The target is an Enterococcus protein containing an RNA polymerase sigma-70 region 4 domain. Its site spans several helices and neighbouring loops, including the C-terminal tail, and mixes hydrophobic and charged side chains.

Target sequence: MPKNVSKINHTENITVRQIDRLTEAQNQLQAIREALDMLSTDHREILTRIYITQNDKTQQYIADEMAMALKTLQSHLRIALVEFAEAYHYENLFI

The starting design, an 86-residue minibinder: DAEDEALRAVTRFLREDREFRRLYREFPAARGDPERQRRLGREAVRHAERRGSPVVALVVIAYVARFFARAQGVSFRRAFERVVDR

Structure prediction before any mutation:
Amino acid sequence: MPKNVSKINHTENITVRQIDRLTEAQNQLQAIREALDMLSTDHREILTRIYITQNDKTQQYIADEMAMALKTLQSHLRIALVEFAEAYHYENLFI
Amino acid sequence: DAEDEALRAVTRFLREDREFRRLYREFPAARGDPERQRRLGREAVRHAERRGSPVVALVVIAYVARFFARAQGVSFRRAFERVVDR
Repeated sequence: MPKNVSKINHTENITVRQIDRLTEAQNQLQAIREALDMLSTDHREILTRIYITQNDKTQQYIADEMAMALKTLQSHLRIALVEFAEAYHYENLFI
Repeated sequence: DAEDEALRAVTRFLREDREFRRLYREFPAARGDPERQRRLGREAVRHAERRGSPVVALVVIAYVARFFARAQGVSFRRAFERVVDR
């Protein structure tokens, strides 16, 4: 159960809150990596390009680079998103 | 590298984005209300897609789909399709 102690004990809780946030961020990043690792190579590559490494590109651009039709990419993307969502286990998303 | 930078943006968005934090506060009140859950989930995903990093949208999609699968007693895939209007 999260404590609202940070608002009461300002100096100590600010430092503790910063350390707790860094630890939670590391766990969150690890959960994302673990979920991606559960996917097939093709599905992981699609998610990695679209959301992480080529997020400034259109899906058409990415489909062209992967030598597939845009509709094919989008079909695989839909499946990959479900698989990722099922594999992602980090429960403290909103803290 | 780019992967590390994108992943760090997840933490920044979840903790610092004002609109996402406001939507987050409404999620407990939507428990037991499938229509409100659907509206909040779609709003959160659309906001994450526009204002957050793309990897943040991925994480929010996962959370919303899991939340609705539990709330509606349907398969994860069906809950996902109902929330993420494509």

All structures and binding effects described here are computed predictions, not measurements. Each round makes one or more swaps in the incumbent, the best binder so far.

Would you expect T11N+F20V to destabilise the binder–target complex? Yes, the complex is predicted to be less stable. The swaps put an amide in binder helix 1 and remove an aromatic ring from helix 2. Neither design can be placed reliably on the target, so contacts cannot explain the drop.

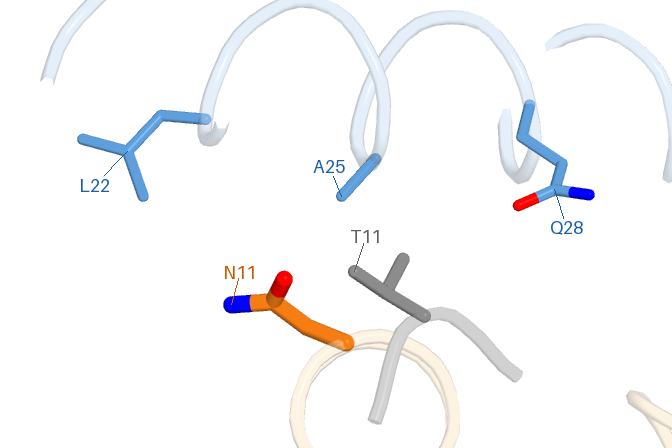
T11N is shown near target L22, A25 and Q28, with the old side chain gray, the new one orange and target residues blue. Only one of the repeated predictions is pictured each time, with dashes for its possible hydrogen bonds; the text counts only contacts that most of the models share.

Is a colleague right that the D4E variant should bind more poorly than the incumbent? No, predicted binding is comparable. This helix 1 swap lengthens the side chain while keeping its charge, and the binder's placement remains uncertain.

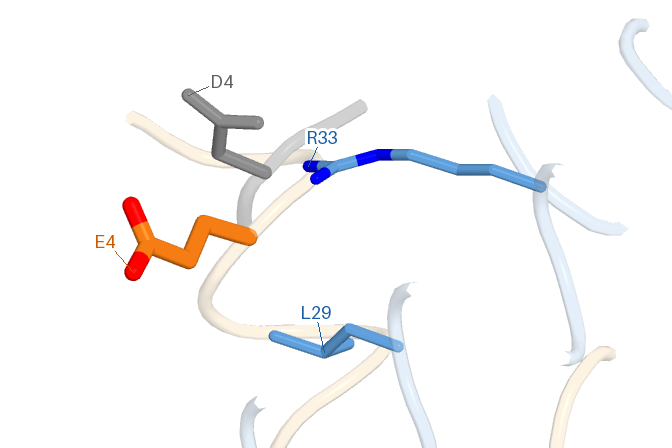
D4E is shown with target L29 and R33.

Would R15D likely compromise the binder's hold? Unlikely; the modelled hold stays about the same. The swap reverses a charge in helix 1, but there is no dependable docking geometry to interpret.

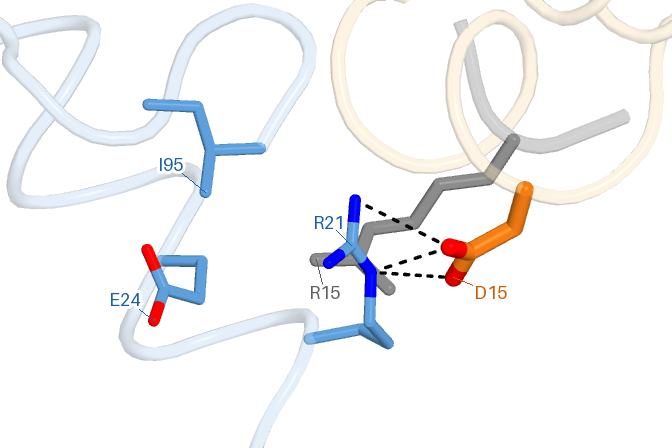
R15D is shown with target R21, E24 and I95.

Would you expect V59A to destabilise the complex? Yes, predicted stability falls. Alanine offers less hydrophobic surface on helix 4, though the uncertain placement leaves the cause open. The starting design remains the incumbent.

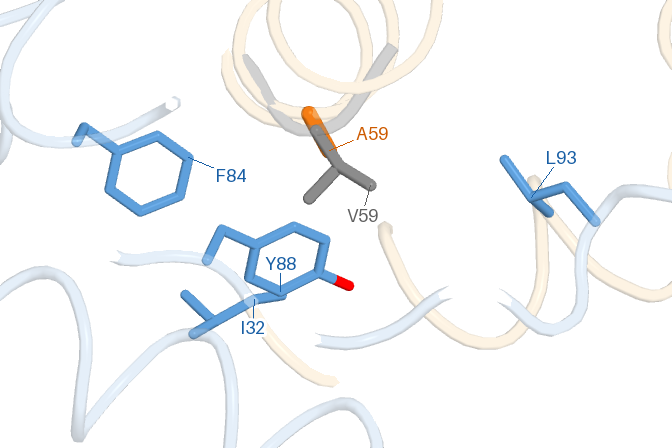
V59A is shown with target I32, F84, Y88 and L93.

Is it true that L7A+Y63L should bind more poorly? No, it is predicted to bind far more strongly, and it becomes the incumbent. The binder now settles into a defined position, with A7 of helix 1 against target Q28 and L29, and L63 of helix 4 against target Y88. Smaller side chains may let the helices seat properly, but neither swap can be credited alone.

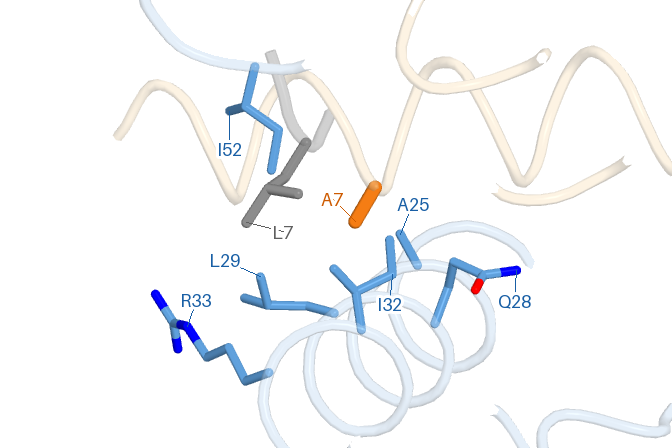
L7A is shown with target A25, Q28, L29, I32, R33 and I52.

Would L14V+E16Q likely compromise the hold? Yes, the predicted hold is far weaker. In helix 1, L14 rests on target F94, whereas the shorter valine meets target L93. Binder E16 forms a salt bridge with target R21, which neutral glutamine only grazes. Other packing goes too, including binder T11 against target A25. Both the hydrophobic fit and the charge pair may matter.

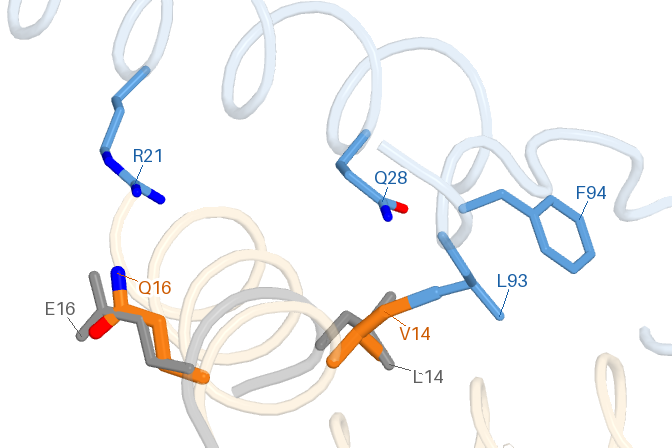
L14V+E16Q is shown with target R21, Q28, L93 and F94.

Would you expect P28R to destabilise the complex? No, the complex is predicted to be stabilised, and the swap is kept. Proline at this helix 2 position makes no lasting target contact, while arginine hydrogen-bonds to the backbone of target I95. Binder L14 and F20 also gain packing on I95, so the benefit may come from a better overall fit around the target's tail.

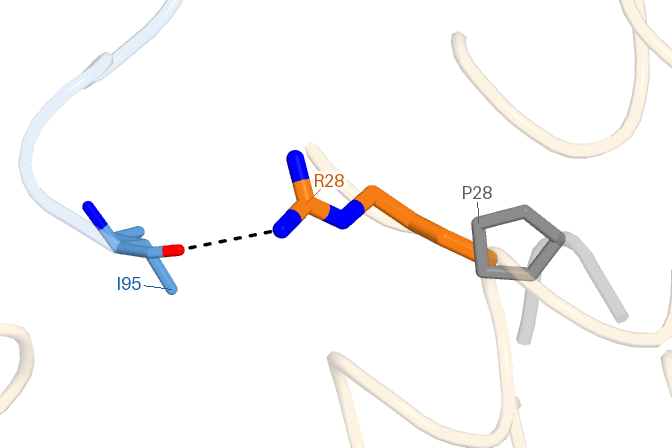
P28R is shown with target I95.

Is a colleague right that T11N+R15M should bind more poorly? Yes, predicted binding is far poorer. Binder N11 keeps threonine's packing on target E24 and A25 and adds a hydrogen bond to the backbone of target R21. Binder M15, however, loses arginine's salt bridge with target E24 and its packing on target R21 and F94. Binder F20 and R28 also let go of target I95. These losses plausibly outweigh removing a positive charge near target R21, though the swaps' effects are not separated.

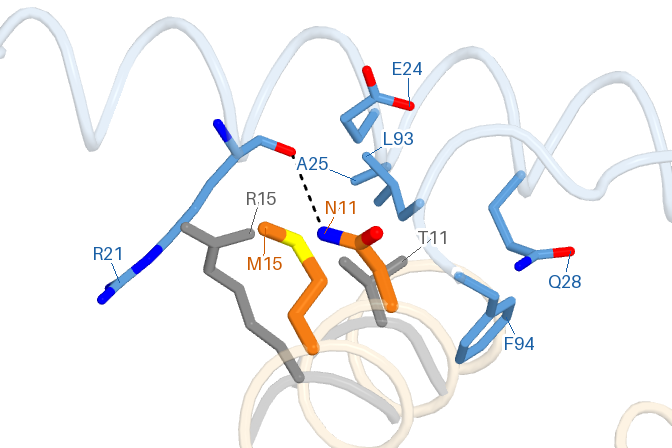
T11N+R15M is shown with target R21, E24, A25 and F94.

Would D4E likely compromise the present incumbent's hold? Unlikely; the computed hold is about the same, and D4 stays. Aspartate lies against target L29, while glutamate only brushes L29 and R33. The hydrogen bond from binder R28 to target I95 also disappears, suggesting that this bond alone does not explain the gain from P28R.

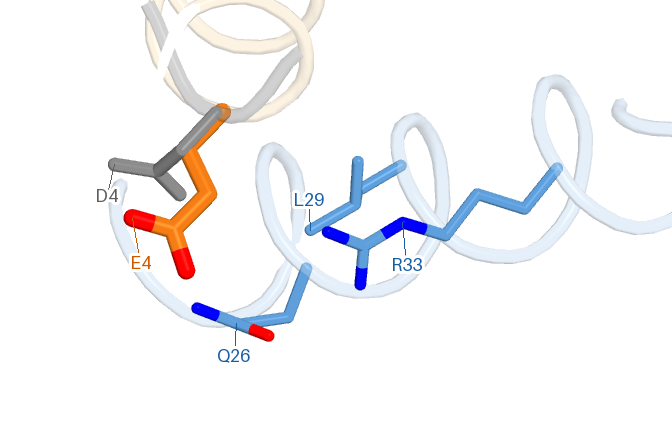
D4E is shown with target Q26, L29 and R33.

Would you expect V55A to destabilise the complex? No, modelled stability rises, and the swap is carried forward. In helix 4, alanine keeps the backbone-to-backbone hydrogen bond with target Y51 but gives up valine's packing on target I52. A salt bridge between binder R70 and target E91 is also lost. These contacts do not explain the gain; alanine's greater preference for helices is one possibility.

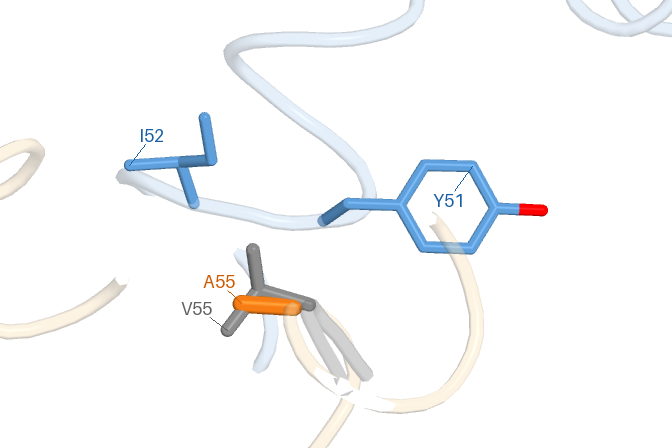
V55A is shown with target Y51 and I52.

Is it true that A7F should bind more poorly than the incumbent? Yes, it is predicted to bind less well. Alanine sits against target Q28 and L29, while the ring reaches target L29, I32, L36 and I52. Binder D4 gains a salt bridge with target R33, but binder E3 loses both its own bridge to R33 and its packing on target I52. Bulk here seems to disturb the seating of helix 1, which would also fit the poorly placed designs carrying L7.

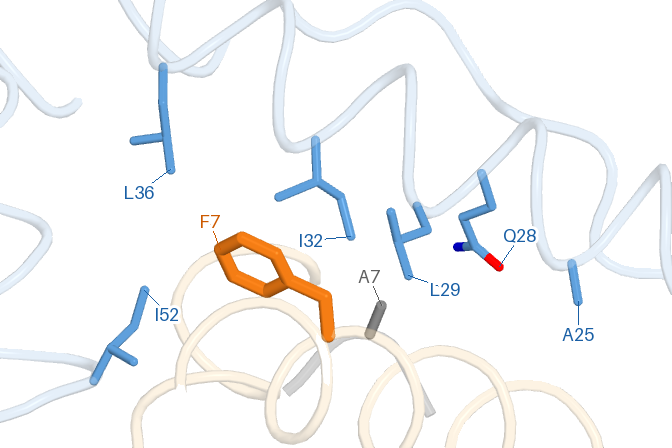
A7F is shown with target Q28, L29, I32, L36 and I52.

Would A6P+R15D likely compromise the hold? Yes, the modelled hold weakens greatly. Binder A6 nestles against target I52, which proline scarcely reaches. Binder D15 trades arginine's salt bridge with target E24 for bridges with target R17 and R21, while binder L14 loses target F94. Proline lacks the backbone NH that a helix needs, so distortion of helix 1 is plausible, although the charge reversal may contribute.

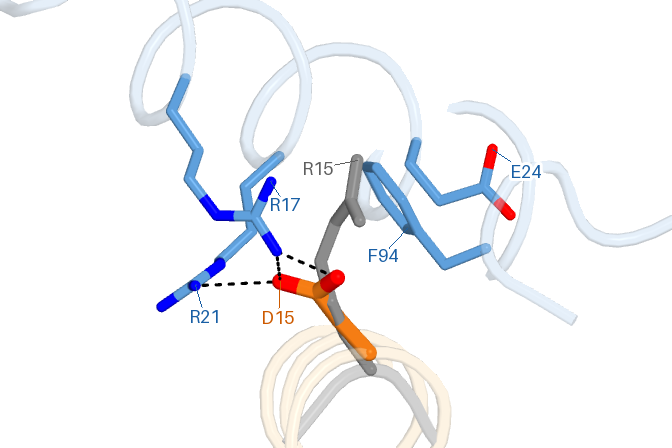
R15D is shown with target R17, R21, E24 and F94.

Would you expect R66G+F76A to destabilise the complex? No, predicted stability stays about the same, and the incumbent stands. In helix 4, glycine loses arginine's packing on target Y88 and its hydrogen bonds to the backbone of target Y88 and Y90. In helix 5, alanine keeps phenylalanine's contact with target E86 but loses target A85. The contacts do not reveal why these losses are tolerated.

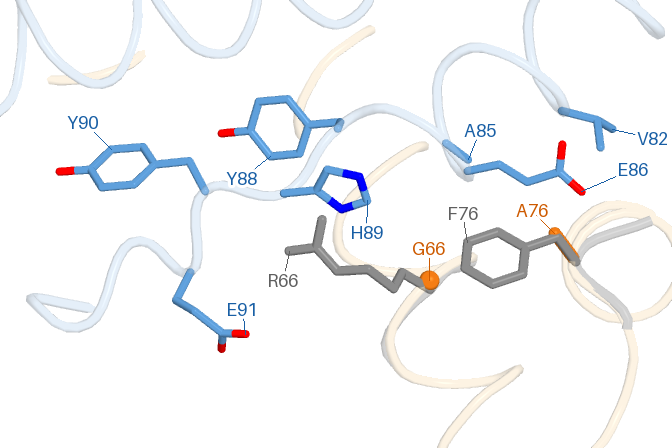
R66G+F76A is shown with target A85, E86, Y88 and Y90.

Is a colleague right that E3L should bind more poorly? No, computed binding is comparable, and E3 stays. Early in helix 1, glutamate forms a salt bridge with target R33 and touches target I52. Leucine instead lies against target L29, R33 and I52, and binder D1 also loses its bridge to R33. Hydrophobic packing may compensate for the missing charge pairs.

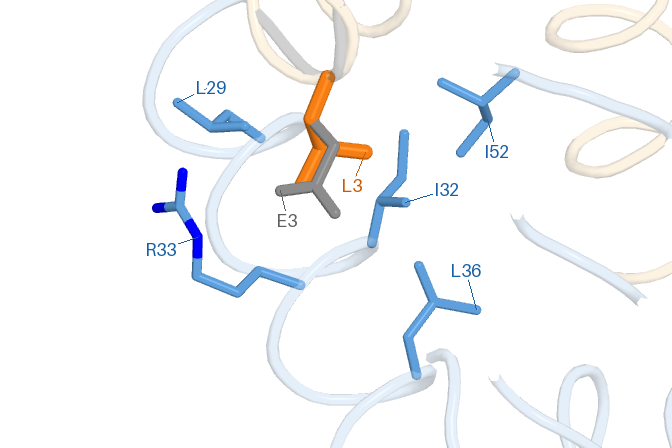
E3L is shown with target L29, I32, R33, L36 and I52.

Would L63F+A65L likely compromise the hold? Unlikely; the predicted hold hardly changes, and neither helix 4 swap is kept. Binder F63 retains leucine's contact with target Y88 and adds target I95, while binder L65 presses on target A85, which alanine only skims. Losses elsewhere, including binder D4 on target L29 and binder L14 on target F94, may offset the extra packing.

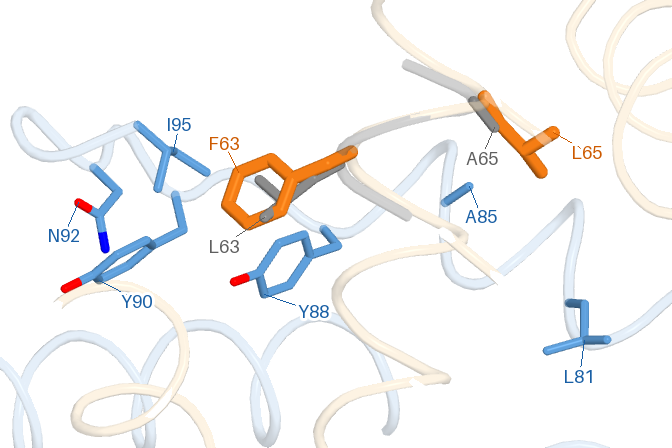
L63F+A65L is shown with target A85, Y88 and I95.

Would you expect R66L to destabilise the complex? Yes, the complex is predicted to be destabilised, so R66 stays. Leucine's side chain cannot hydrogen-bond to the backbone of target Y88 and Y90 and finds no stable contact of its own. Packing is also lost between binder R15, F20 and F76 and target R21, I95 and A85, respectively. Because glycine is tolerated here alongside F76A, the missing hydrogen bonds are probably not the whole explanation.

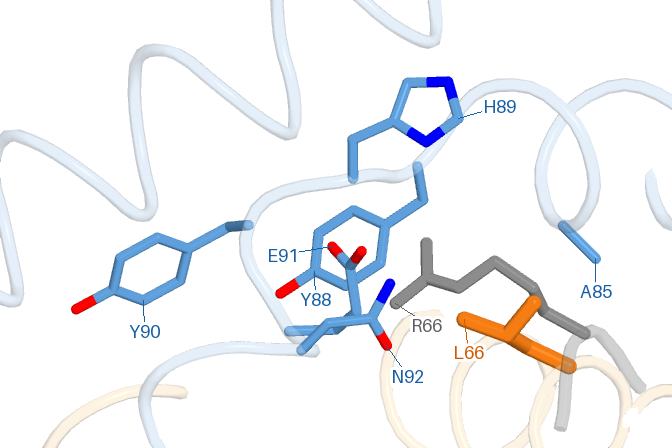
R66L is shown with target A85, Y88, H89 and Y90.

The best design overall carries L7A+P28R+V55A+Y63L. It has a confidently modelled interface and is predicted to bind far better than the start.

Its sequence: DAEDEAARAVTRFLREDREFRRLYREFRAARGDPERQRRLGREAVRHAERRGSPAVALVVIALVARFFARAQGVSFRRAFERVVDR

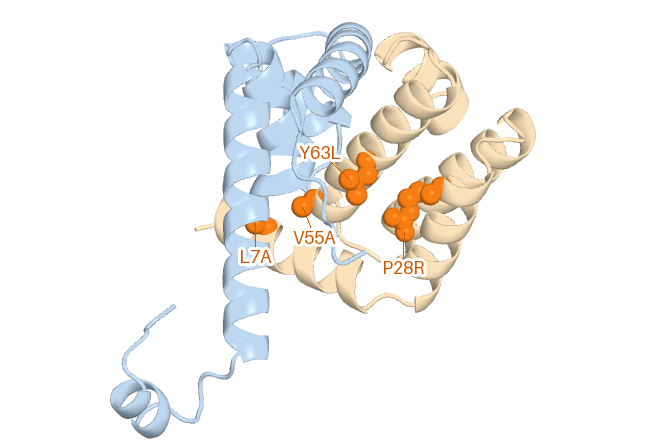
The whole final complex is shown with the target pale blue, the binder pale orange and the side chains that differ from the start as orange spheres.

The predictions favor a binder that lays helices 1 and 4 closely against this target. That means alanine at binder position 7, facing target Q28 and L29, and at position 55, beside target Y51. Hydrophobic binder residues L58, V59, A62 and L63 cover the patch around target F84 and Y88, while binder L14, F20 and a long arginine at position 28 gather around the target's tail at F94 and I95.

They also favor keeping complementary charges, with binder R15 opposite target E24 and binder E16 opposite target R21, although that evidence comes from paired swaps. Binder position 3 accepts either glutamate or leucine, and extra bulk at positions 63 and 65 together brings no predicted gain. The changes to avoid are a large side chain at position 7, leucine at position 66 and, probably, proline within helix 1 or trimming the hydrophobic residues at positions 14, 20 and 59.